# Editing a nanobody against the chemotaxis protein CheY

A surface that mixes acidic and nonpolar side chains poses a chemical problem: a binder must cover the greasy parts without stranding nearby carboxylates away from water or hydrogen-bond partners. This site on CheY from Sporocytophaga is such a surface, with glutamates interspersed among leucines, valines and a phenylalanine.

Target sequence: MEKVNCVLLVDDDEISNYLSERVIKKLEFSNKVKKSTNGEEALLYLAKHCCTFDDIYFPELILLDNNMPEMTGIEFLESLKAMNISTQDRMKVVVLTATANPKEEARMKELGISGFLTKPLTEEKLLEVVSTI

Starting nanobody: QVQLVETGGGLVQAGGSLRLSCATSGFTFSYHAMGWYRQAPGKERELVASITVLSRTNYADSVKGRFTISRDNAKNTISLEMNSLKPDDTAVYYCNIIGRLLRVPDNWGQGTQVTVSS

This is the structural model for those sequences.
Amino acid sequence: MEKVNCVLLVDDDEISNYLSERVIKKLEFSNKVKKSTNGEEALLYLAKHCCTFDDIYFPELILLDNNMPEMTGIEFLESLKAMNISTQDRMKVVVLTATANPKEEARMKELGISGFLTKPLTEEKLLEVVSTI
Amino acid sequence: QVQLVETGGGLVQAGGSLRLSCATSGFTFSYHAMGWYRQAPGKERELVASITVLSRTNYADSVKGRFTISRDNAKNTISLEMNSLKPDDTAVYYCNIIGRLLRVPDNWGQGTQVTVSS
């Protein structure tokens, strides 16, 4: 089956995480879906799972909201880059956010995101971005 | 097993047209962005046209306006319509999947030769 091992959802909005999880499961794109409601929790999860060979919990795809309290999506991306994870080329980050700000989008692209989507996640949006990365 | 079979190449005079076809099997075609690549002697293989799952297209500057990529999900095929051909378009043309996130085994077909005479 053509799947990733794990998708990590990083969004403080639990309803958004729930809806995105349903889209991912319907398309059968992933064996696991991990939901995090803040950036620090997500970074701790990554630190735990980044460097174990054959880790089925390693998130090959991250769907990241920018508009989170405490740690924005941009700040999350900056922290992730600073972690210098050895398996980072296997990890693809797609931003999923309610608003499109050109300056923020440009900054996120500089930080190495693989895609940029507006909410809500749909089957078509997910399939379109995943098929190119 | 992923299979990609390119057809439709041949010898054509400059200014002429060709239509390439690619038959695919061994993967879920509708889940993947697809591309046409070409490789001229002594050069690296380059992407010349791409088409996404939602049929959004992109072209290399050297072929933009002359080549058209299309897909048929019912037949699991992609096509490349090539117009206003130039000698510089001479190459072996290949089709393949573009993205690798969904872990499809890497494989290439034999390609189809396109030769454009002046």
């Amino acid at each position: 089956m053509e799947k990733v091992n794990c998708v990590l959802l990083v969004d403080d909005d639990e309803i958004s995480n729930y809806l995105s999880e349903r889209v991912i499961k319907k398309l059968e794109f992933s064996n696991k879906v991990k939901k995090s409601t803040n950036g620090e929790e997500a970074l701790l999860y990554l630190a735990k799972h980044c460097c174990t060979f054959d880790d089925i919990y390693f998130p090959e795809l991250i769907l990241l909201d920018n508009n989170m309290p405490e740690m924005t999506g941009i700040e999350f991306l900056e922290s992730l880059k600073a972690m210098n994870i050895s398996t980072q080329d296997r990890m693809k980050v797609v931003v999923l956010t309610a608003t499109a700000n050109p300056k923020e989008e440009a900054r996120m692209k500089e930080l190495g995101i693989s895609g940029f989507l507006t909410k809500p996640l749909t089957e078509e949006k997910l399939l379109e971005v995943v098929s190119t990365i | 097993q992923v299979q990609l079979v390119e057809t439709g190449g041949g010898l054509v005079q400059a200014g002429g047209s060709l239509r390439l076809s690619c038959a695919t099997s061994g993967f879920t075609f509708s889940y993947h962005a697809m591309g046409w690549y070409r490789q001229a002697p002594g050069k690296e293989r380059e992407l010349v046209a791409s088409i996404t799952v939602l049929s959004r297209t992109n072209y290399a500057d050297s072929v933009k306006g002359r080549f058209t990529i299309s897909r048929d999900n019912a037949k699991n095929t992609i096509s490349l319509e090539m117009n206003s051909l130039k000698p510089d378009d001479t190459a072996v043309y290949y089709c393949n999947i573009i993205g690798r996130l969904l872990r499809v085994p890497d494989n290439w077909g034999q390609g189809t030769q396109v030769t454009v005479s002046s």

Residues are numbered sequentially along each chain, not by an antibody scheme. All structures and outcomes are computed rather than measured, with each effect judged by comparing how predicted interfaces score.

At the start, the nanobody's CDR1 loop reaches target E2, L27, F29, L127 and S131, while CDR2 lies along the helix carrying target E124, L127 and E128. CDR3 meets both ends of the target chain and target E60. This design is the first running best, and a variant's edits are carried forward only if it scores above the running best.

## R103W

Putting tryptophan into CDR3 with R103W sharply decreases predicted affinity. The arginine forms a salt bridge with target E60, despite lying near the like-charged target R90. Tryptophan is bulky and neutral, so the lost charge pairing is a plausible cause, although the variant has no reliable pose in which to check this.

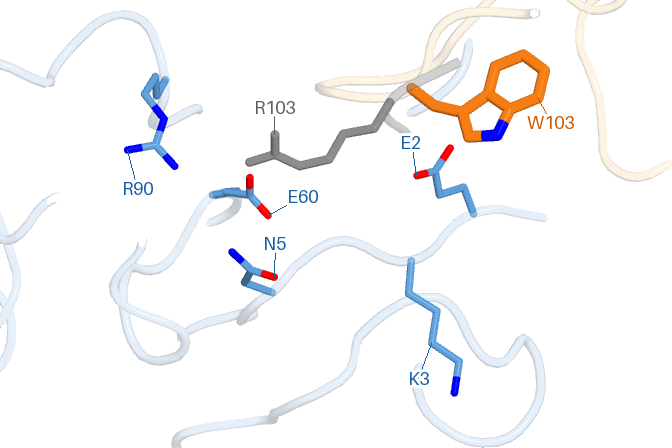
R103W near target E2, E60 and R90, with the old side chain in gray, the new one in orange and target residues in blue. The close-ups each come from a single predicted structure, whose polar contacts are dashed; the text counts only contacts that most of the models share.

## A33N

The CDR1 edit A33N is disfavored by the calculation. Alanine's methyl group rests against target S131, and a larger, polar amide may not fit there. The asparagine's own contacts are unknown because the variant cannot be placed with confidence.

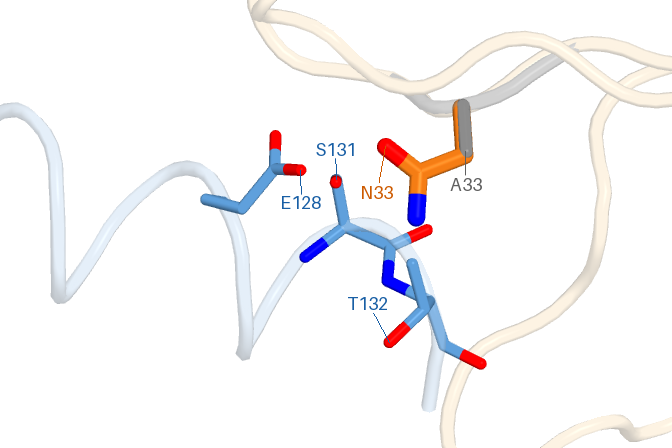
A33N laid onto the earlier design's pose, beside target E128, S131 and T132.

## T52N and L102I

Together, T52N in CDR2 and L102I in CDR3 score far below the running best. Binder T52 hydrogen-bonds to target E128, while binder L102 lies against target E2, F29 and V130. Both edits look conservative, yet one repositions a hydrogen-bond donor and the other moves a branch toward the backbone. The resulting pose is uncertain, and neither edit can be blamed individually.

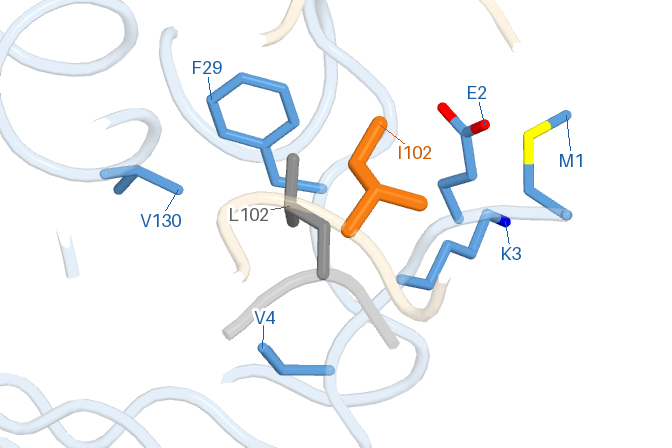
L102I laid onto the earlier design's pose, among target E2, V4, F29 and V130.

## L54I and R56Q

Predicted affinity decreases steeply with the CDR2 pair L54I and R56Q. Binder L54 touches target E124 and E128, and its backbone hydrogen-bonds to E128, which binder R56 only grazes. Isoleucine's branch near the backbone might disturb that bond, but with paired edits and no dependable pose, the cause is unresolved.

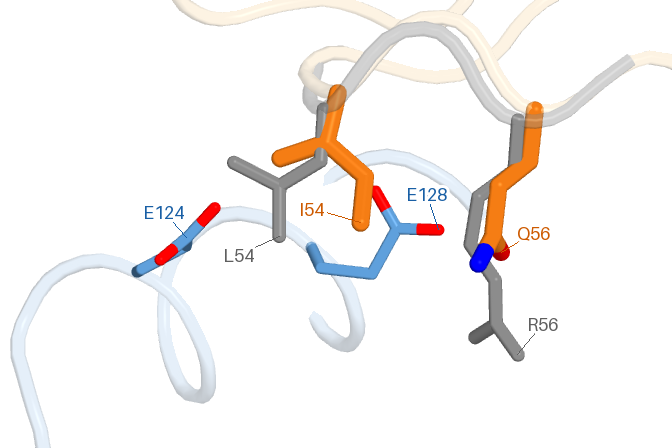
L54I and R56Q beside target E124 and E128.

## Y31R

Y31R, in CDR1, is favored by the calculation and joins the running best. Tyrosine hydrogen-bonds to the backbone of target L27 and leans on target F29 and L127. Arginine does the same, since it too combines a polar tip with a nonpolar stem. The contacts therefore do not explain the gain, though a positive charge may suit this acidic neighborhood.

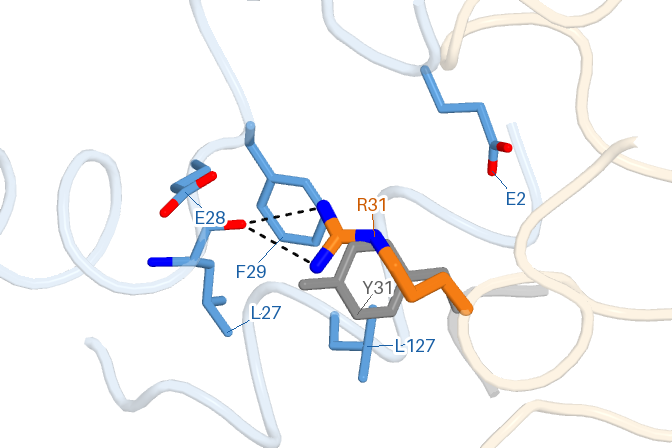
Y31R with target E2, L27, E28, F29 and L127.

## L101Y

The variant carrying L101Y in CDR3 scores far below the running best. The leucine nestles among target V4, E60, L61, V130 and I133, and its backbone hydrogen-bonds to that of I133. Tyrosine yields no trustworthy pose. This largely nonpolar hollow probably matches leucine's shape better than it does a long, rigid ring with a polar tip.

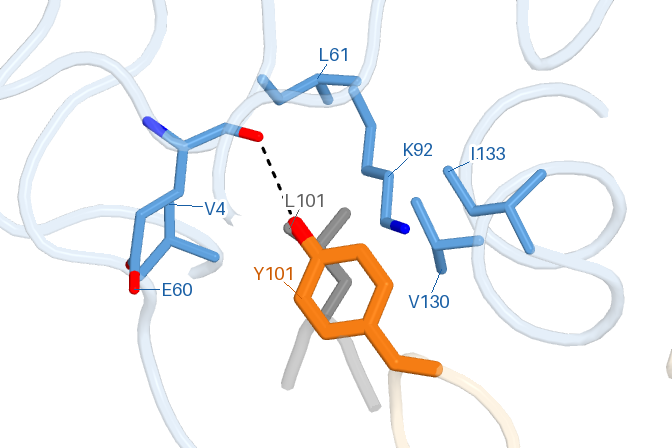
L101Y among target V4, E60, L61, V130 and I133.

## V53L

Lengthening a CDR2 side chain with V53L decreases predicted affinity. Valine and leucine both contact target L127, so the contacts offer no clear explanation. The added carbon finds no new partner, a reminder that more nonpolar surface does not automatically help.

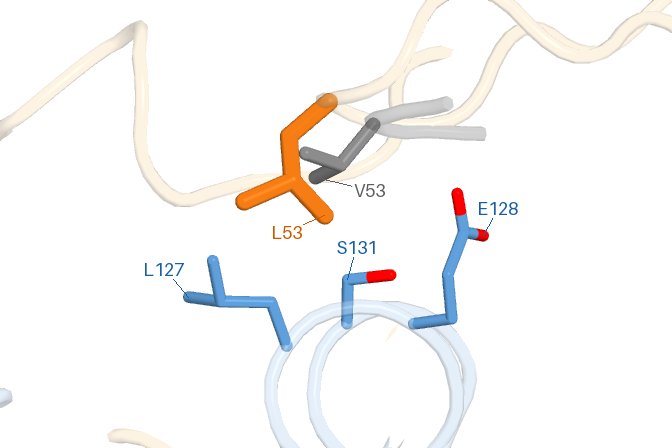
V53L next to target L127, E128 and S131.

## L102Y

L102Y is strongly disfavored by the calculation. Like the leucine, this CDR3 tyrosine sits against target E2 and F29. The difference appears next door, where binder L101 gains contact with target F29 but loses its backbone hydrogen bond to target I133. Accommodating the ring seems to displace the neighboring part of the loop.

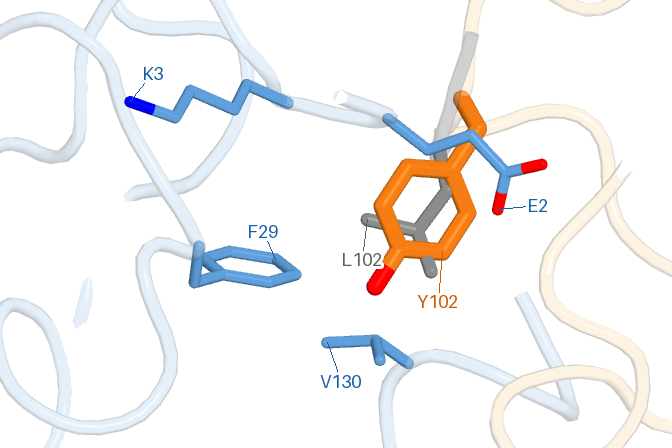
L102Y with target E2, K3, F29 and V130.

## L102K

With L102K at the same position, predicted affinity decreases greatly. Lysine leaves target E2 and F29 to lie against target T132 and I133, hydrogen-bonding to the T132 backbone, and the whole binder shifts. Binder H32 now touches target M1, and binder R100 touches target F29 and V130. However, the hydrogen bonds from binder T28 to target E2 and from binder R31 to target L27 disappear. Leucine's seat apparently suits a charged amine poorly, and the new contacts do not seem to make up for those lost.

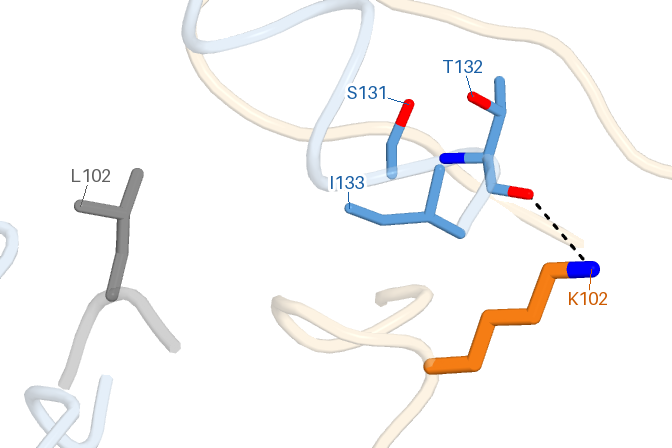
L102K near target S131, T132 and I133, with the old binder laid onto the new pose.

## L101T

The CDR3 edit L101T scores far below the running best. Threonine is shorter and more polar than leucine and probably cannot fill the space among target V4, L61, V130 and I133, though its placement is uncertain. Taken with L101Y, this suggests a need for a medium-sized nonpolar side chain.

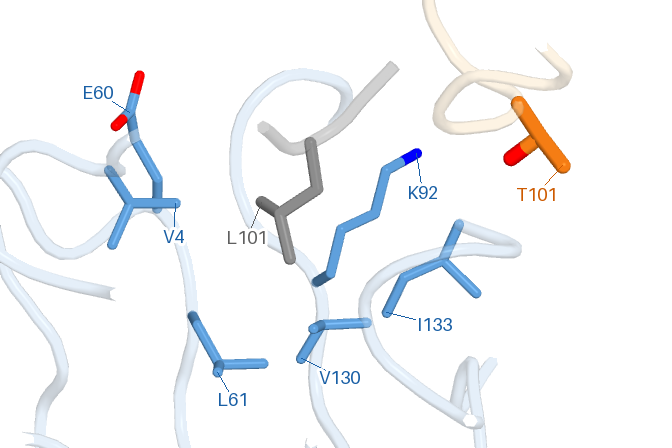
L101T laid onto the earlier design's pose, among target V4, L61, V130 and I133.

## L54S

Shrinking a CDR2 side chain with L54S is heavily disfavored by the calculation. In the running best, the leucine lies against target E128 and hydrogen-bonds to it through the backbone. Serine could in principle keep that bond, yet no reliable pose emerges, which suggests that the leucine side chain itself matters.

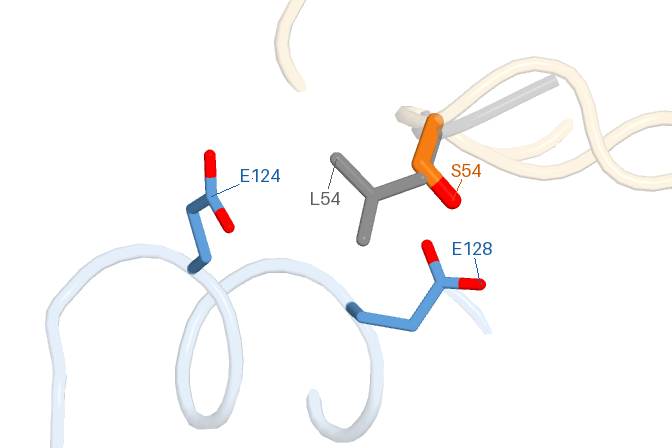
L54S laid onto the earlier design's pose, beside target E124 and E128.

## L54F

Enlarging the same side chain with L54F brings a large decrease in predicted affinity. Phenylalanine is nonpolar, but its flat ring may be unable to copy leucine's fit against target E128, and the pose is again unsettled. Since smaller and larger replacements both lose, as does the variant containing isoleucine, shape appears to count here.

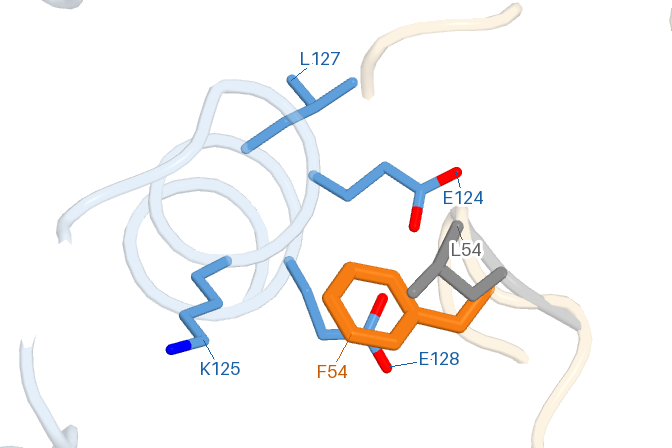
L54F laid onto the earlier design's pose, with target E124, K125, L127 and E128.

## R100L

R100L, in CDR3, scores far below the running best. The arginine's contact is a hydrogen bond between its backbone and that of target I133, which leucine could also make. The contacts thus leave the loss unexplained, and the variant has no dependable pose. Arginine may contribute through its charge or its influence on loop shape.

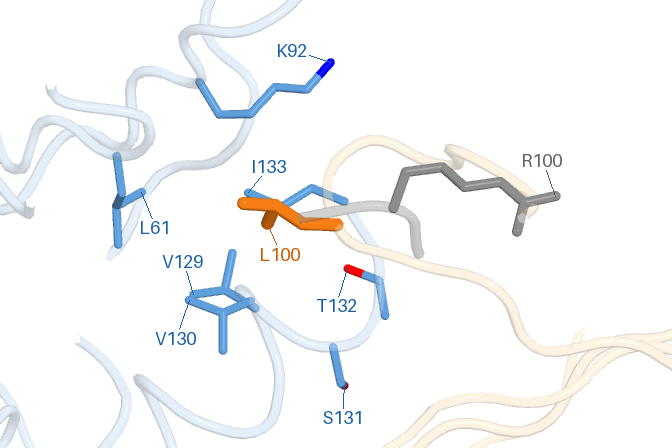
R100L laid onto the earlier design's pose, near target K92, V130, T132 and I133.

## R56T

Predicted affinity increases with the CDR2 edit R56T, which is carried forward alongside Y31R. In the design it is made from, binder R56 forms a salt bridge with target E128, whereas threonine only brushes that residue. Giving up a salt bridge does not itself explain a gain. Perhaps the pairing is worth little, because immobilizing a flexible arginine has a cost and other CDR2 groups already engage the glutamate. The earlier R56Q cannot settle this, as it comes with L54I.

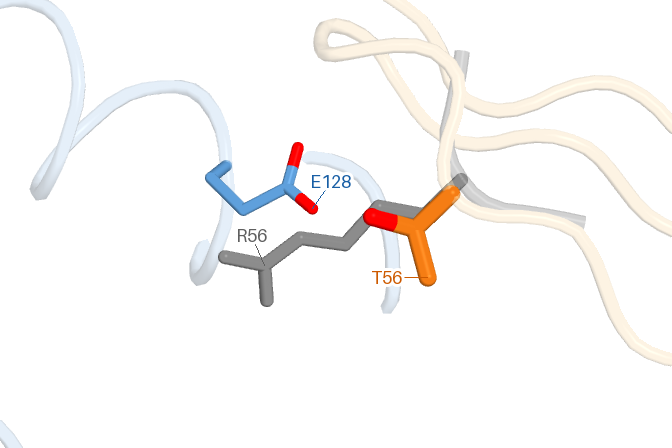
R56T beside target E128.

## I98D and G99K

The CDR3 pair I98D and G99K is favored by the calculation, and both edits enter the running best. Binder I98 only skims target T132, and the aspartate has no consistent target contact. Binder G99 makes a backbone hydrogen bond with target S131, while the lysine instead lies along target S131, T132 and I133.

Elsewhere, binder V53 gains packing and a backbone hydrogen bond with target S131, and binder L102 reaches target K3. In exchange, binder A33 parts from target T132, binder L101 parts from target E60, and binder R100 loses its backbone bond to target I133. Broader coverage of the helix end may outweigh these losses, but neither edit can take the credit alone.

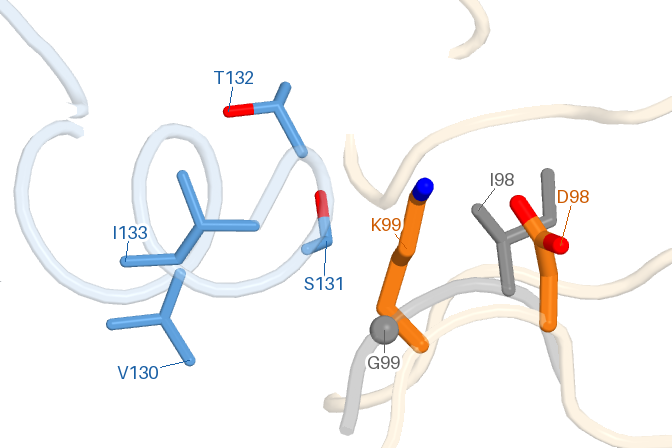
I98D and G99K with target V130, S131, T132 and I133.

## The final design

The overall best combines Y31R, R56T, I98D and G99K. It scores far above the starting nanobody, and its interface is predicted with confidence.

Final sequence: QVQLVETGGGLVQAGGSLRLSCATSGFTFSRHAMGWYRQAPGKERELVASITVLSTTNYADSVKGRFTISRDNAKNTISLEMNSLKPDDTAVYYCNIDKRLLRVPDNWGQGTQVTVSS

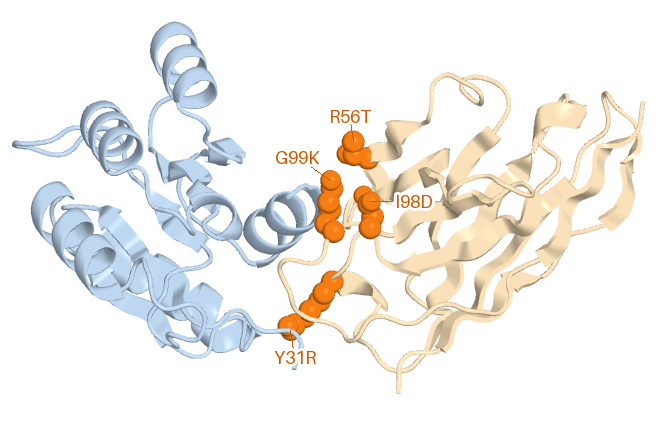
The whole final complex, with the target in pale blue, the binder in pale orange and side chains that differ from the start as orange spheres.

## What this target wants from a binder

The predictions favor closely fitted aliphatic side chains: binder L101 against target V4, V130 and I133, binder L102 against target F29 and V130, and binder V53 and L54 along the helix bearing target L127 and E128. Around these, they favor polar partners for the glutamates, with binder T28 and H32 at target E2, binder T52 and the CDR2 backbone at target E128, and binder R103 at target E60.

On the binder, they also prefer arginine at 31 and 100, alanine at 33, threonine over arginine at 56, and D98 with K99 as a pair. The changes to avoid are aromatic rings at 54, 101, 102 or 103, small polar residues at 54 or 101, lysine at 102, and extra bulk at 33 or 53.